# Minibinder design against a Cyanobacteriota MerR family transcriptional regulator

Target sequence: MSFSLSKTVVSPTGDQLYTFEYAASIAETSITVIEVYVKLGIIEPIGDLLHSCEIARIAQIQRLRQDLGLNLVGAAMVLDMAQEIAQLRAQLKAHQSRPEDGAHPRRTDAL

Starting binder: LEELFNSPGAEEGILRMLDAIKEGPRRAGAPESVRRRVARRADRLLREFRRRQRRFEEIEREWRRRQ

The predicted pose of the binder on its target:
């Protein structure tokens, strides 16, 4: 029987888990709104607690709702798309900066 | 909660943004593997959006019955 440990995610370093009450205070919303985020699958609690990244996600979505006039689902999607764009840009930058490792493709780089 | 449910829907805008995301790598000349990865991610996001939208409407109906 190991199911209790699998429901609590504790990273090896520094992960802090917070109550819904604390998260509602930080994100300037209510516990009831946070429960809607969970029901929609926009955030994933660990037991009855939230990782700090989930709190940040709630706060970002709340801001997008205010700034863009979107409903909750639309704001969450805009955030996800922005993160995809950022990831793509990082991947392109990493390819431009890849060191030569001894292979000899036909490259004409200056360095 | 009532403010949460009174906000307008956004599906048309979301579809236009997803199309733009797919178009960006093509216009930039990105490799085919990058273009396919972006397209698959965009399609997954659209499915997620539609699933969440349906759940949101169900939650709204339940909330309104309790009022």

Every structure and binding outcome described here was computed, and none was measured in an experiment.

## The central contacts around target Val73 and Met77

The first candidate carried Arg52→Gln in the binder's second helix. The arginine had hydrogen-bonded to the backbone of target Leu40 and Gly41, rested against Ile42 and Val73, and formed a salt bridge with Asp80, despite lying near the target's positive Arg57. The substitution was expected to weaken the complex. Glutamine kept only the Leu40 bond and the Val73 contact, probably because it offers less reach and fewer hydrogen-bond donors. The starting design remained the template, the best design so far and the basis for the next candidate.

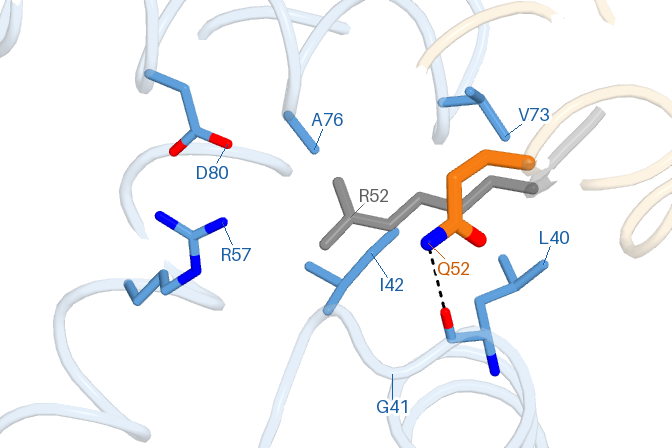
Arg52→Gln, with the old side chain in gray, the new one in orange, and target residues including Leu40, Gly41 and Asp80 in blue. These views use one predicted model apiece and draw its polar contacts as dashes; a bond that most other predictions lack is treated as absent in the text.

Phe49→Val, a turn earlier in that helix, replaced a ring that lay against target Val73 and Met77. With this substitution, predicted binding was looser. Valine reached Met77 alone, which suggested that a larger side chain was needed to span both hydrophobic residues.

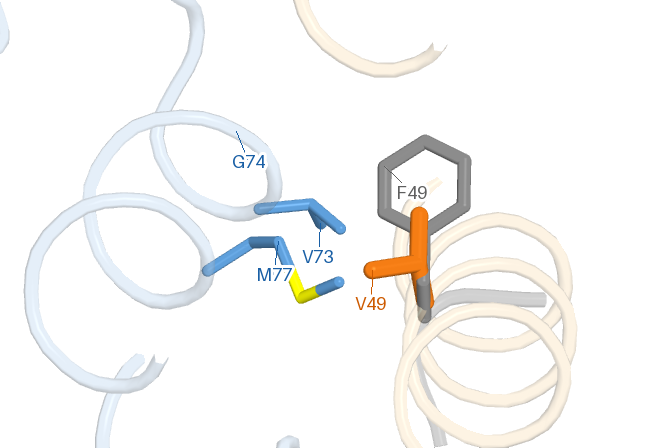
Phe49→Val beside target Val73, Gly74 and Met77.

Leu18→Val + Leu45→Val shortened one leucine on each binder helix. Both had touched target Met81, and Leu45 had also touched target Met77. Modelled affinity was lower than the template's. Val18 only grazed Met81, while Val45 kept Met81 but lost Met77. Thinner packing around the methionines was the likely cause, although the two substitutions were not tested apart.

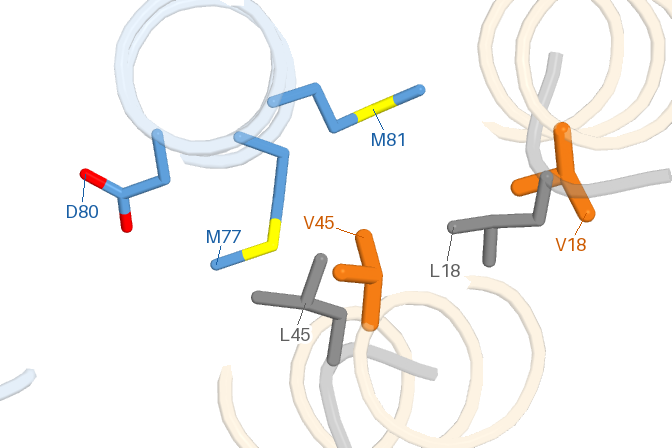
Leu18→Val + Leu45→Val near target Met77, Asp80 and Met81.

## Along the target helix from Asp80 to Leu92

Gly24→Ile added a side chain in the binder's first helix, where glycine had made no lasting contact. The computed result was a gain in binding. Isoleucine settled against target Ile85 and Leu88, apparently extending the hydrophobic interface enough to outweigh a lost contact between binder Leu45 and target Met81. This candidate became the template.

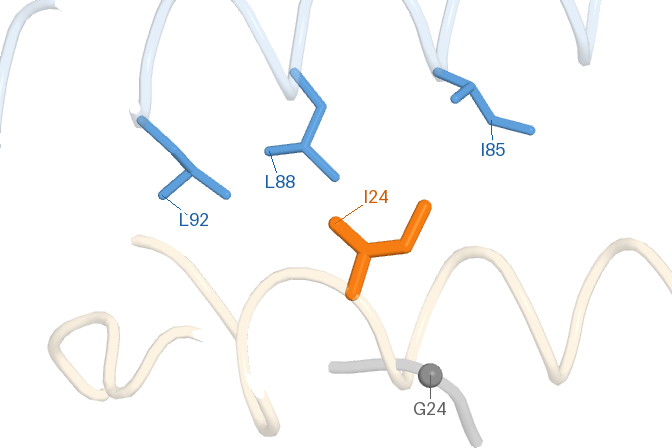
Gly24→Ile facing target Ile85, Leu88 and Leu92.

Ile24→Phe + Arg41→Glu changed that isoleucine together with a second-helix arginine that had leaned on target Glu84 and formed a salt bridge with it. In their presence, predicted binding appeared diminished. Phenylalanine found no stable partner, and Glu41 placed a negative charge beside the target's negative Glu84. Either could have been responsible, and a new salt bridge from binder Arg44 to Glu84 did not make up the difference.

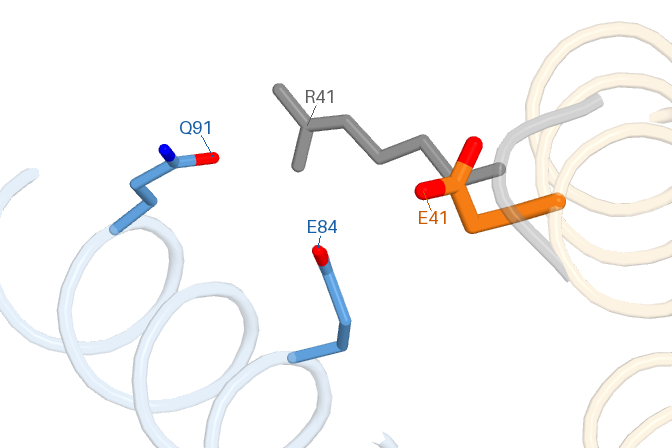
Arg41→Glu near target Glu84 and Gln91.

Glu32→Gln removed a charge from a second-helix position that had no persistent contact with the target. It was expected to leave the complex about as stable as before. Glutamine was equally unengaged, consistent with a position outside the interface, and the template kept Glu32.

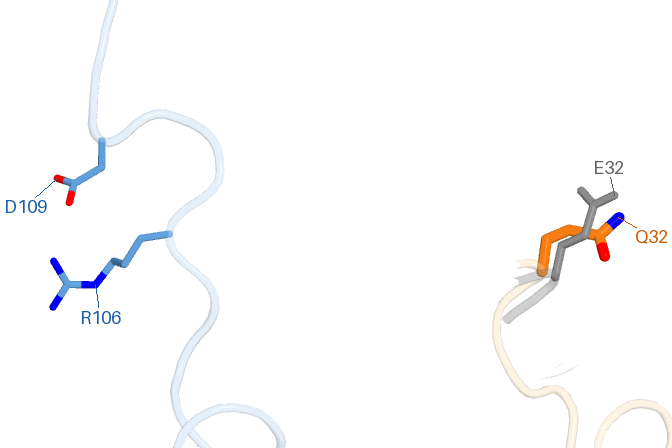
Glu32→Gln, shown with target Arg106 and Asp109.

Ser33→Glu + Arg41→Glu altered a binder serine with no regular target partner and the arginine paired with target Glu84. Introducing them gave looser modelled binding. Glu33 made no firm contact, while Glu41 lay against the like-charged Glu84. Since both candidates containing Glu41 fell behind, exchanging attraction for repulsion was the most plausible explanation.

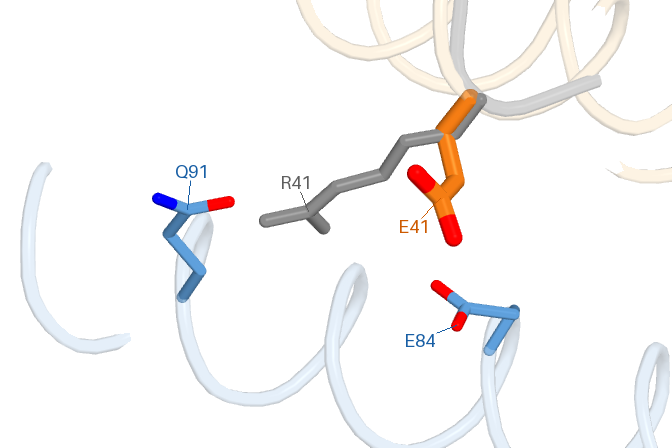
Arg41→Glu with target Glu84 and Gln91.

## The two flanks, at target Leu40 and Leu88

Arg52→Gln was next applied to the template containing Ile24. The arginine still bonded to the backbone of target Leu40 and Gly41 and contacted Ile42, Val73 and Asp80. Predicted affinity came out below the template's. Glutamine retained only Val73, and an added contact between binder Phe56 and target Leu72 apparently could not replace the polar network.

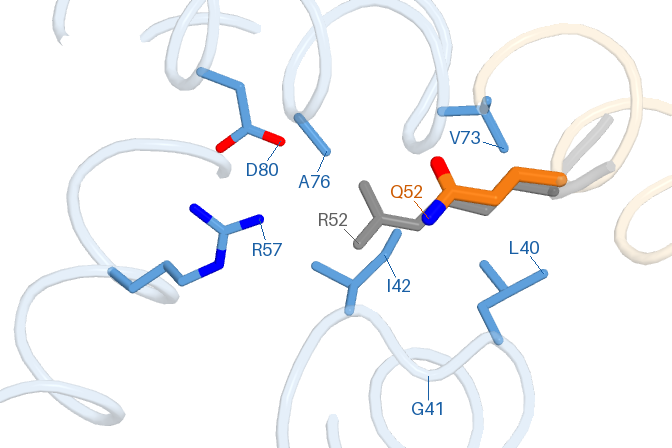
Arg52→Gln among target Leu40, Gly41, Ile42, Val73 and Asp80.

Ile24→Gly + Ile59→Leu removed the side chain covering target Ile85 and Leu88 and reshaped one, late in the second helix, that touched target Lys39 and Leu40. The prediction was a loss of binding. Leu59 kept both partners, Gly24 had none, and binder Arg52 lost its bond to target Leu40. Undoing the earlier gain at position 24 probably mattered most, though a cost from Leu59 could not be excluded.

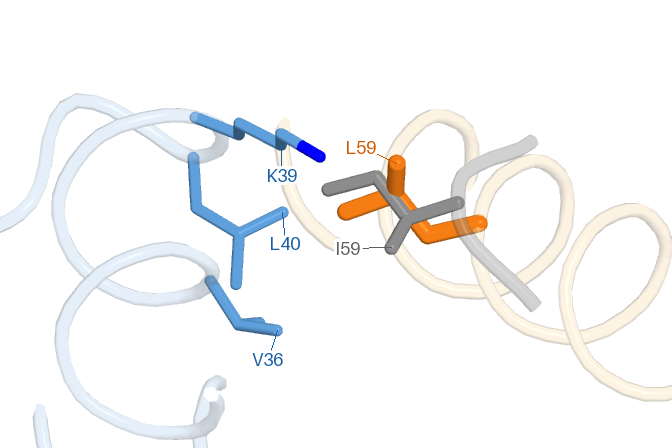
Ile59→Leu beside target Val36, Lys39 and Leu40.

Pro25→Asn replaced a first-helix proline that only brushed target Leu88 and Leu92. With asparagine present, computed binding appeared greatly diminished. Asn25 held no contact, and its neighbours slipped too: binder Ile21 left target Met81, and Ile24 left target Ile85 and Leu88. Proline restricts the backbone, so it may have maintained the local shape that presented both isoleucines to the target.

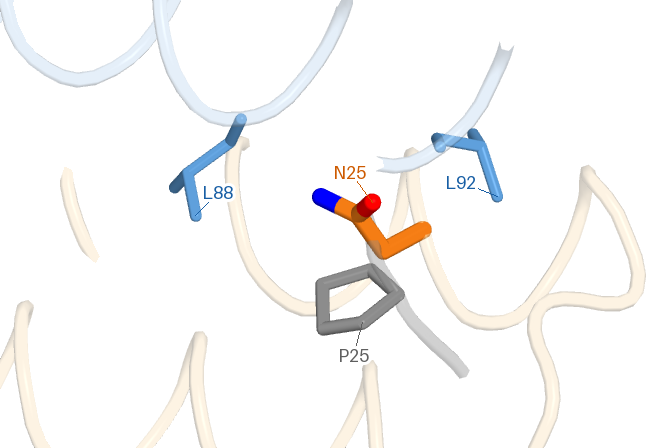
Pro25→Asn near target Leu88 and Leu92.

## The target's Asn71 loop and acidic Glu84

Ser7→Gly + Leu45→Arg changed a serine in the binder's N-terminal loop, which touched target Asn71, and a leucine resting on target Met77. The pair was expected to strengthen the complex. Gly7 made a backbone hydrogen bond with Asn71, while Arg45 kept Met77 and added a salt bridge to target Glu84, as suits a long aliphatic stem with a charged tip. Binder Glu3, Pro8 and Leu18 gained contacts with target Arg65, Leu70 and Met77, respectively, although Ile24 lost target Leu88 and Arg52 lost its bridge to target Asp80. Loop flexibility, the new charge pair or both may have helped. This candidate became the template.

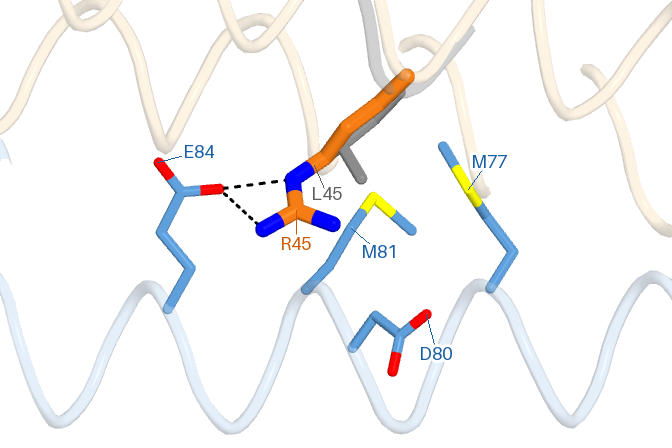
Leu45→Arg among target Met77, Asp80, Met81 and Glu84.

Gly7→Leu + Arg41→Trp put bulky groups in place of the glycine bonded to target Asn71 and an arginine bridged to target Glu84. With both introduced, predicted binding held roughly steady. Leu7 kept the backbone bond and lay along target Gly69, Leu70 and Asn71, and Trp41 covered target Met81 and Glu84. The extra packing may have balanced the loss of the salt bridge and of contacts made by binder Glu3, Pro8 and Ala28. Neither substitution was carried forward.

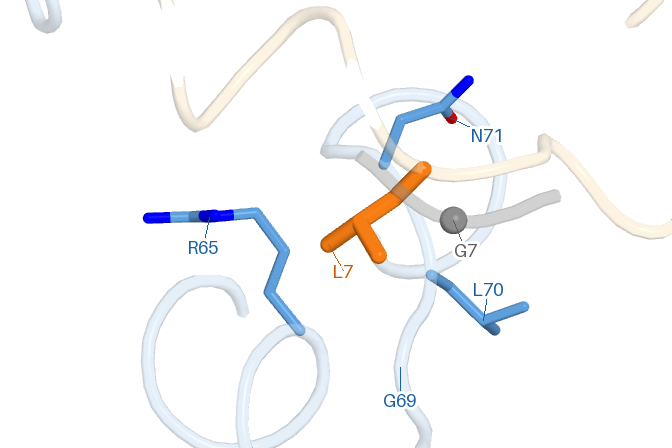
Gly7→Leu beside target Arg65, Gly69, Leu70 and Asn71.

## The target backbone near Leu40 and the surface at Met81

Arg37→Glu + Arg52→Gln replaced two second-helix arginines. The first had no settled contact, whereas the second bonded to target Leu40 and Gly41 and touched Ile42 and Val73. Computed affinity fell below the template's. Glu37 stayed unengaged, and Gln52 kept only Val73. Because this template already lacked the bridge to target Asp80, the result pointed to the backbone bonds and packing as Arg52's likely contribution.

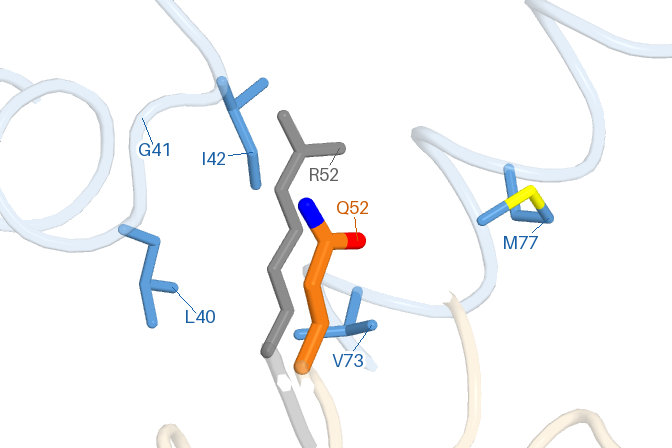
Arg52→Gln with target Leu40, Gly41, Ile42, Val73 and Met77.

Met17→Ile + Arg52→Gly exchanged a first-helix contact with target Met81 and removed the side chain bonded to target Leu40 and Gly41. The modelled outcome was a large loss of binding. Ile17 still met Met81, but Gly52 scarcely reached target Leu40 and Val73. Emptying the arginine's site seemed the main cause, perhaps compounded by glycine's tendency to destabilize helices, though Ile17 was never assessed alone.

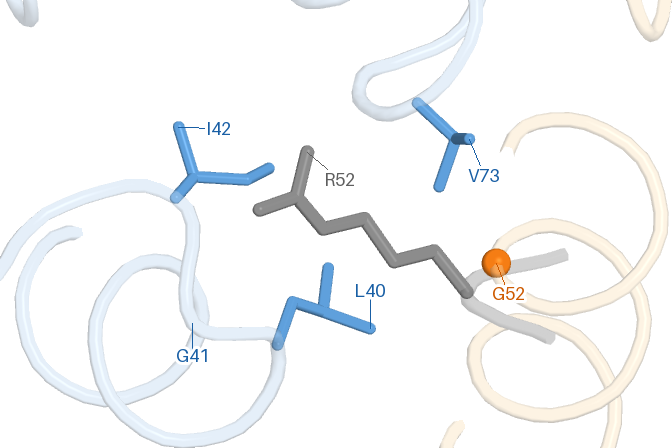
Arg52→Gly opposite target Leu40, Gly41, Ile42 and Val73.

Met17→Glu + Arg55→Met changed the same methionine beside target Met81 and a second-helix arginine that touched target Leu40 and bonded to the backbone of Lys39. In their presence, predicted binding appeared essentially unaffected. Glu17 still contacted Met81, and Met55 kept Leu40 without the hydrogen bond. Both sites may have needed mainly the carbon portion of a side chain, although binder Ile24 also regained target Leu88, which could have masked a cost. The template stayed as it was.

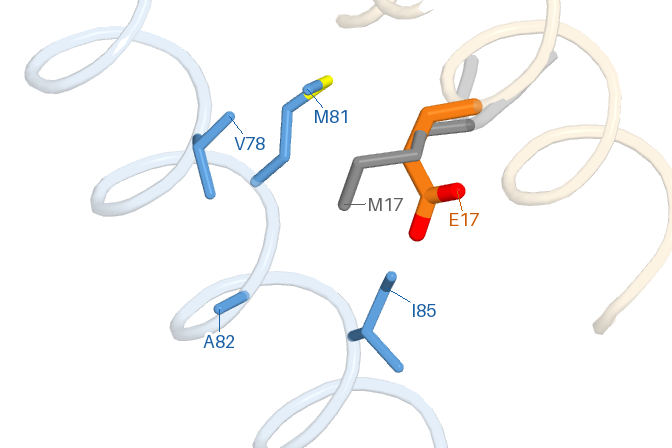
Met17→Glu near target Val78, Met81, Ala82 and Ile85.

## The edges at target Thr32 and Ile85

Leu1→Thr + Ile24→Gln made two hydrophobic binder positions polar. Leu1 had touched target Thr32 and Val33, and Ile24 had touched target Ile85. The pair was expected to weaken the complex severely. Thr1 only skimmed target Ser30 and Val33, and Gln24 contacted target Leu88 instead of Ile85. Reduced hydrophobic burial at both edges was a plausible reason, with each substitution's share unknown.

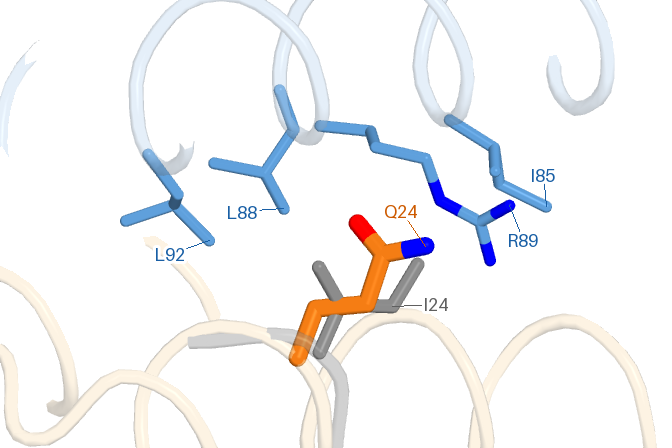
Ile24→Gln facing target Ile85, Leu88, Arg89 and Leu92.

Ile24→Glu changed the residue against target Ile85 on its own. Once it was introduced, modelled binding loosened. Glutamate touched target Leu88 and Arg89 and formed a salt bridge with the latter, but gave up Ile85, and binder Gly7 lost its bond to target Asn71. The charge pair apparently did not compensate. Every alternative to isoleucine tried here lacked the Ile85 contact.

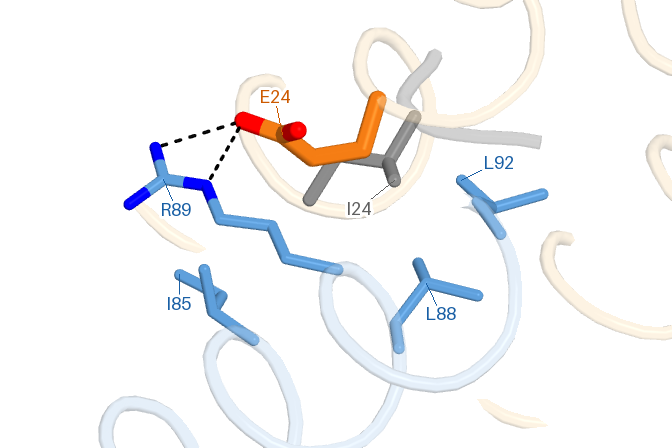
Ile24→Glu facing target Ile85, Leu88, Arg89 and Leu92.

Leu1→Tyr + Gly9→Ala altered the binder's N-terminal loop, where leucine lay on target Thr32 and Val33 and glycine lightly contacted target Leu70, Asn71 and Gly74. Predicted affinity was higher than the template's. Tyr1 kept only Thr32, and Ala9 remained as peripheral as glycine, so their own contacts did not explain the gain. Elsewhere, binder Gln53 gained a hydrogen bond to target Asn71 and Phe56 reached target Val36, while Gly7 lost its bond to Asn71 and Pro8 left target Leu70. Both substitutions were kept.

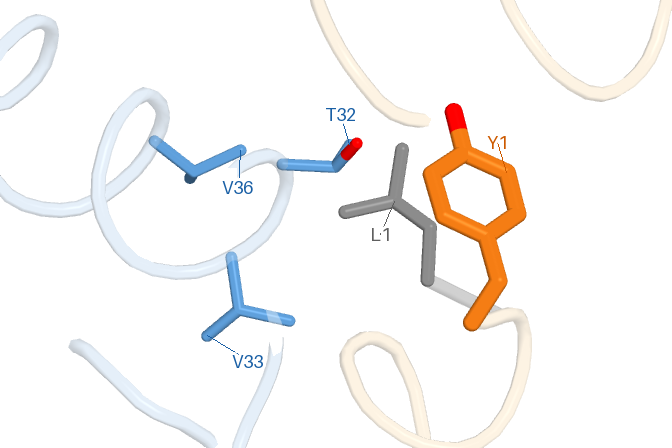
Leu1→Tyr beside target Thr32, Val33 and Val36.

## The whole interface

That candidate was the best overall, carrying Leu1→Tyr + Ser7→Gly + Gly9→Ala + Gly24→Ile + Leu45→Arg. It was predicted to bind far better than the starting design, and its interface was modelled with confidence.

Final binder: YEELFNGPAAEEGILRMLDAIKEIPRRAGAPESVRRRVARRADRRLREFRRRQRRFEEIEREWRRRQ

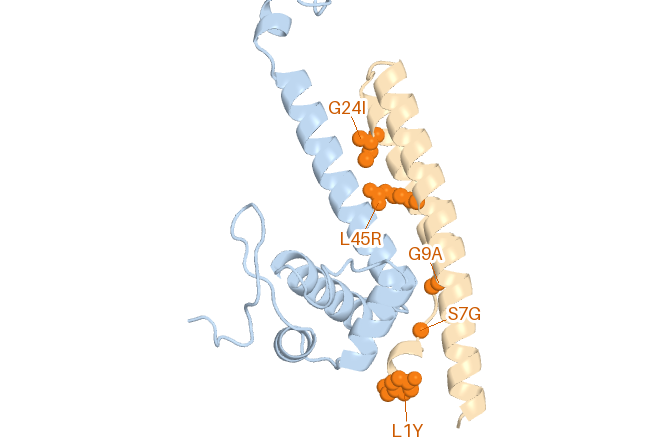
The final complex, with the target in pale blue, the binder in pale orange and the side chains that differ from the start as orange spheres.

The predictions favored continuous hydrophobic cover of target Val73, Met77, Met81, Ile85 and Leu88, supplied by binder Ile14, Met17, Leu18, Ile21, Ile24, Val38 and Phe49. Position 49 did better with an aromatic ring than with valine, and position 24 did best with isoleucine, apparently supported by Pro25. Binder Leu4 and Phe56 covered target Val36 and Leu72, but neither was varied.

Among polar contacts, the predictions favored arginine at binder position 52, bonded to the backbone of target Leu40 and Gly41, and positive charge facing target Glu84 from positions 41 and 45. Trp41 was tolerated in a candidate that retained Arg45. The preferred loop held Tyr1, Gly7 and Ala9, each of which arrived as part of a pair, while positions 17, 32 and 55 showed some latitude.

The changes to avoid, according to the predictions, were shortening Arg52, trimming the central hydrophobic residues to valine, exchanging Pro25 for asparagine, placing an acid at binder position 41, and giving up the contact between position 24 and target Ile85, even for a salt bridge.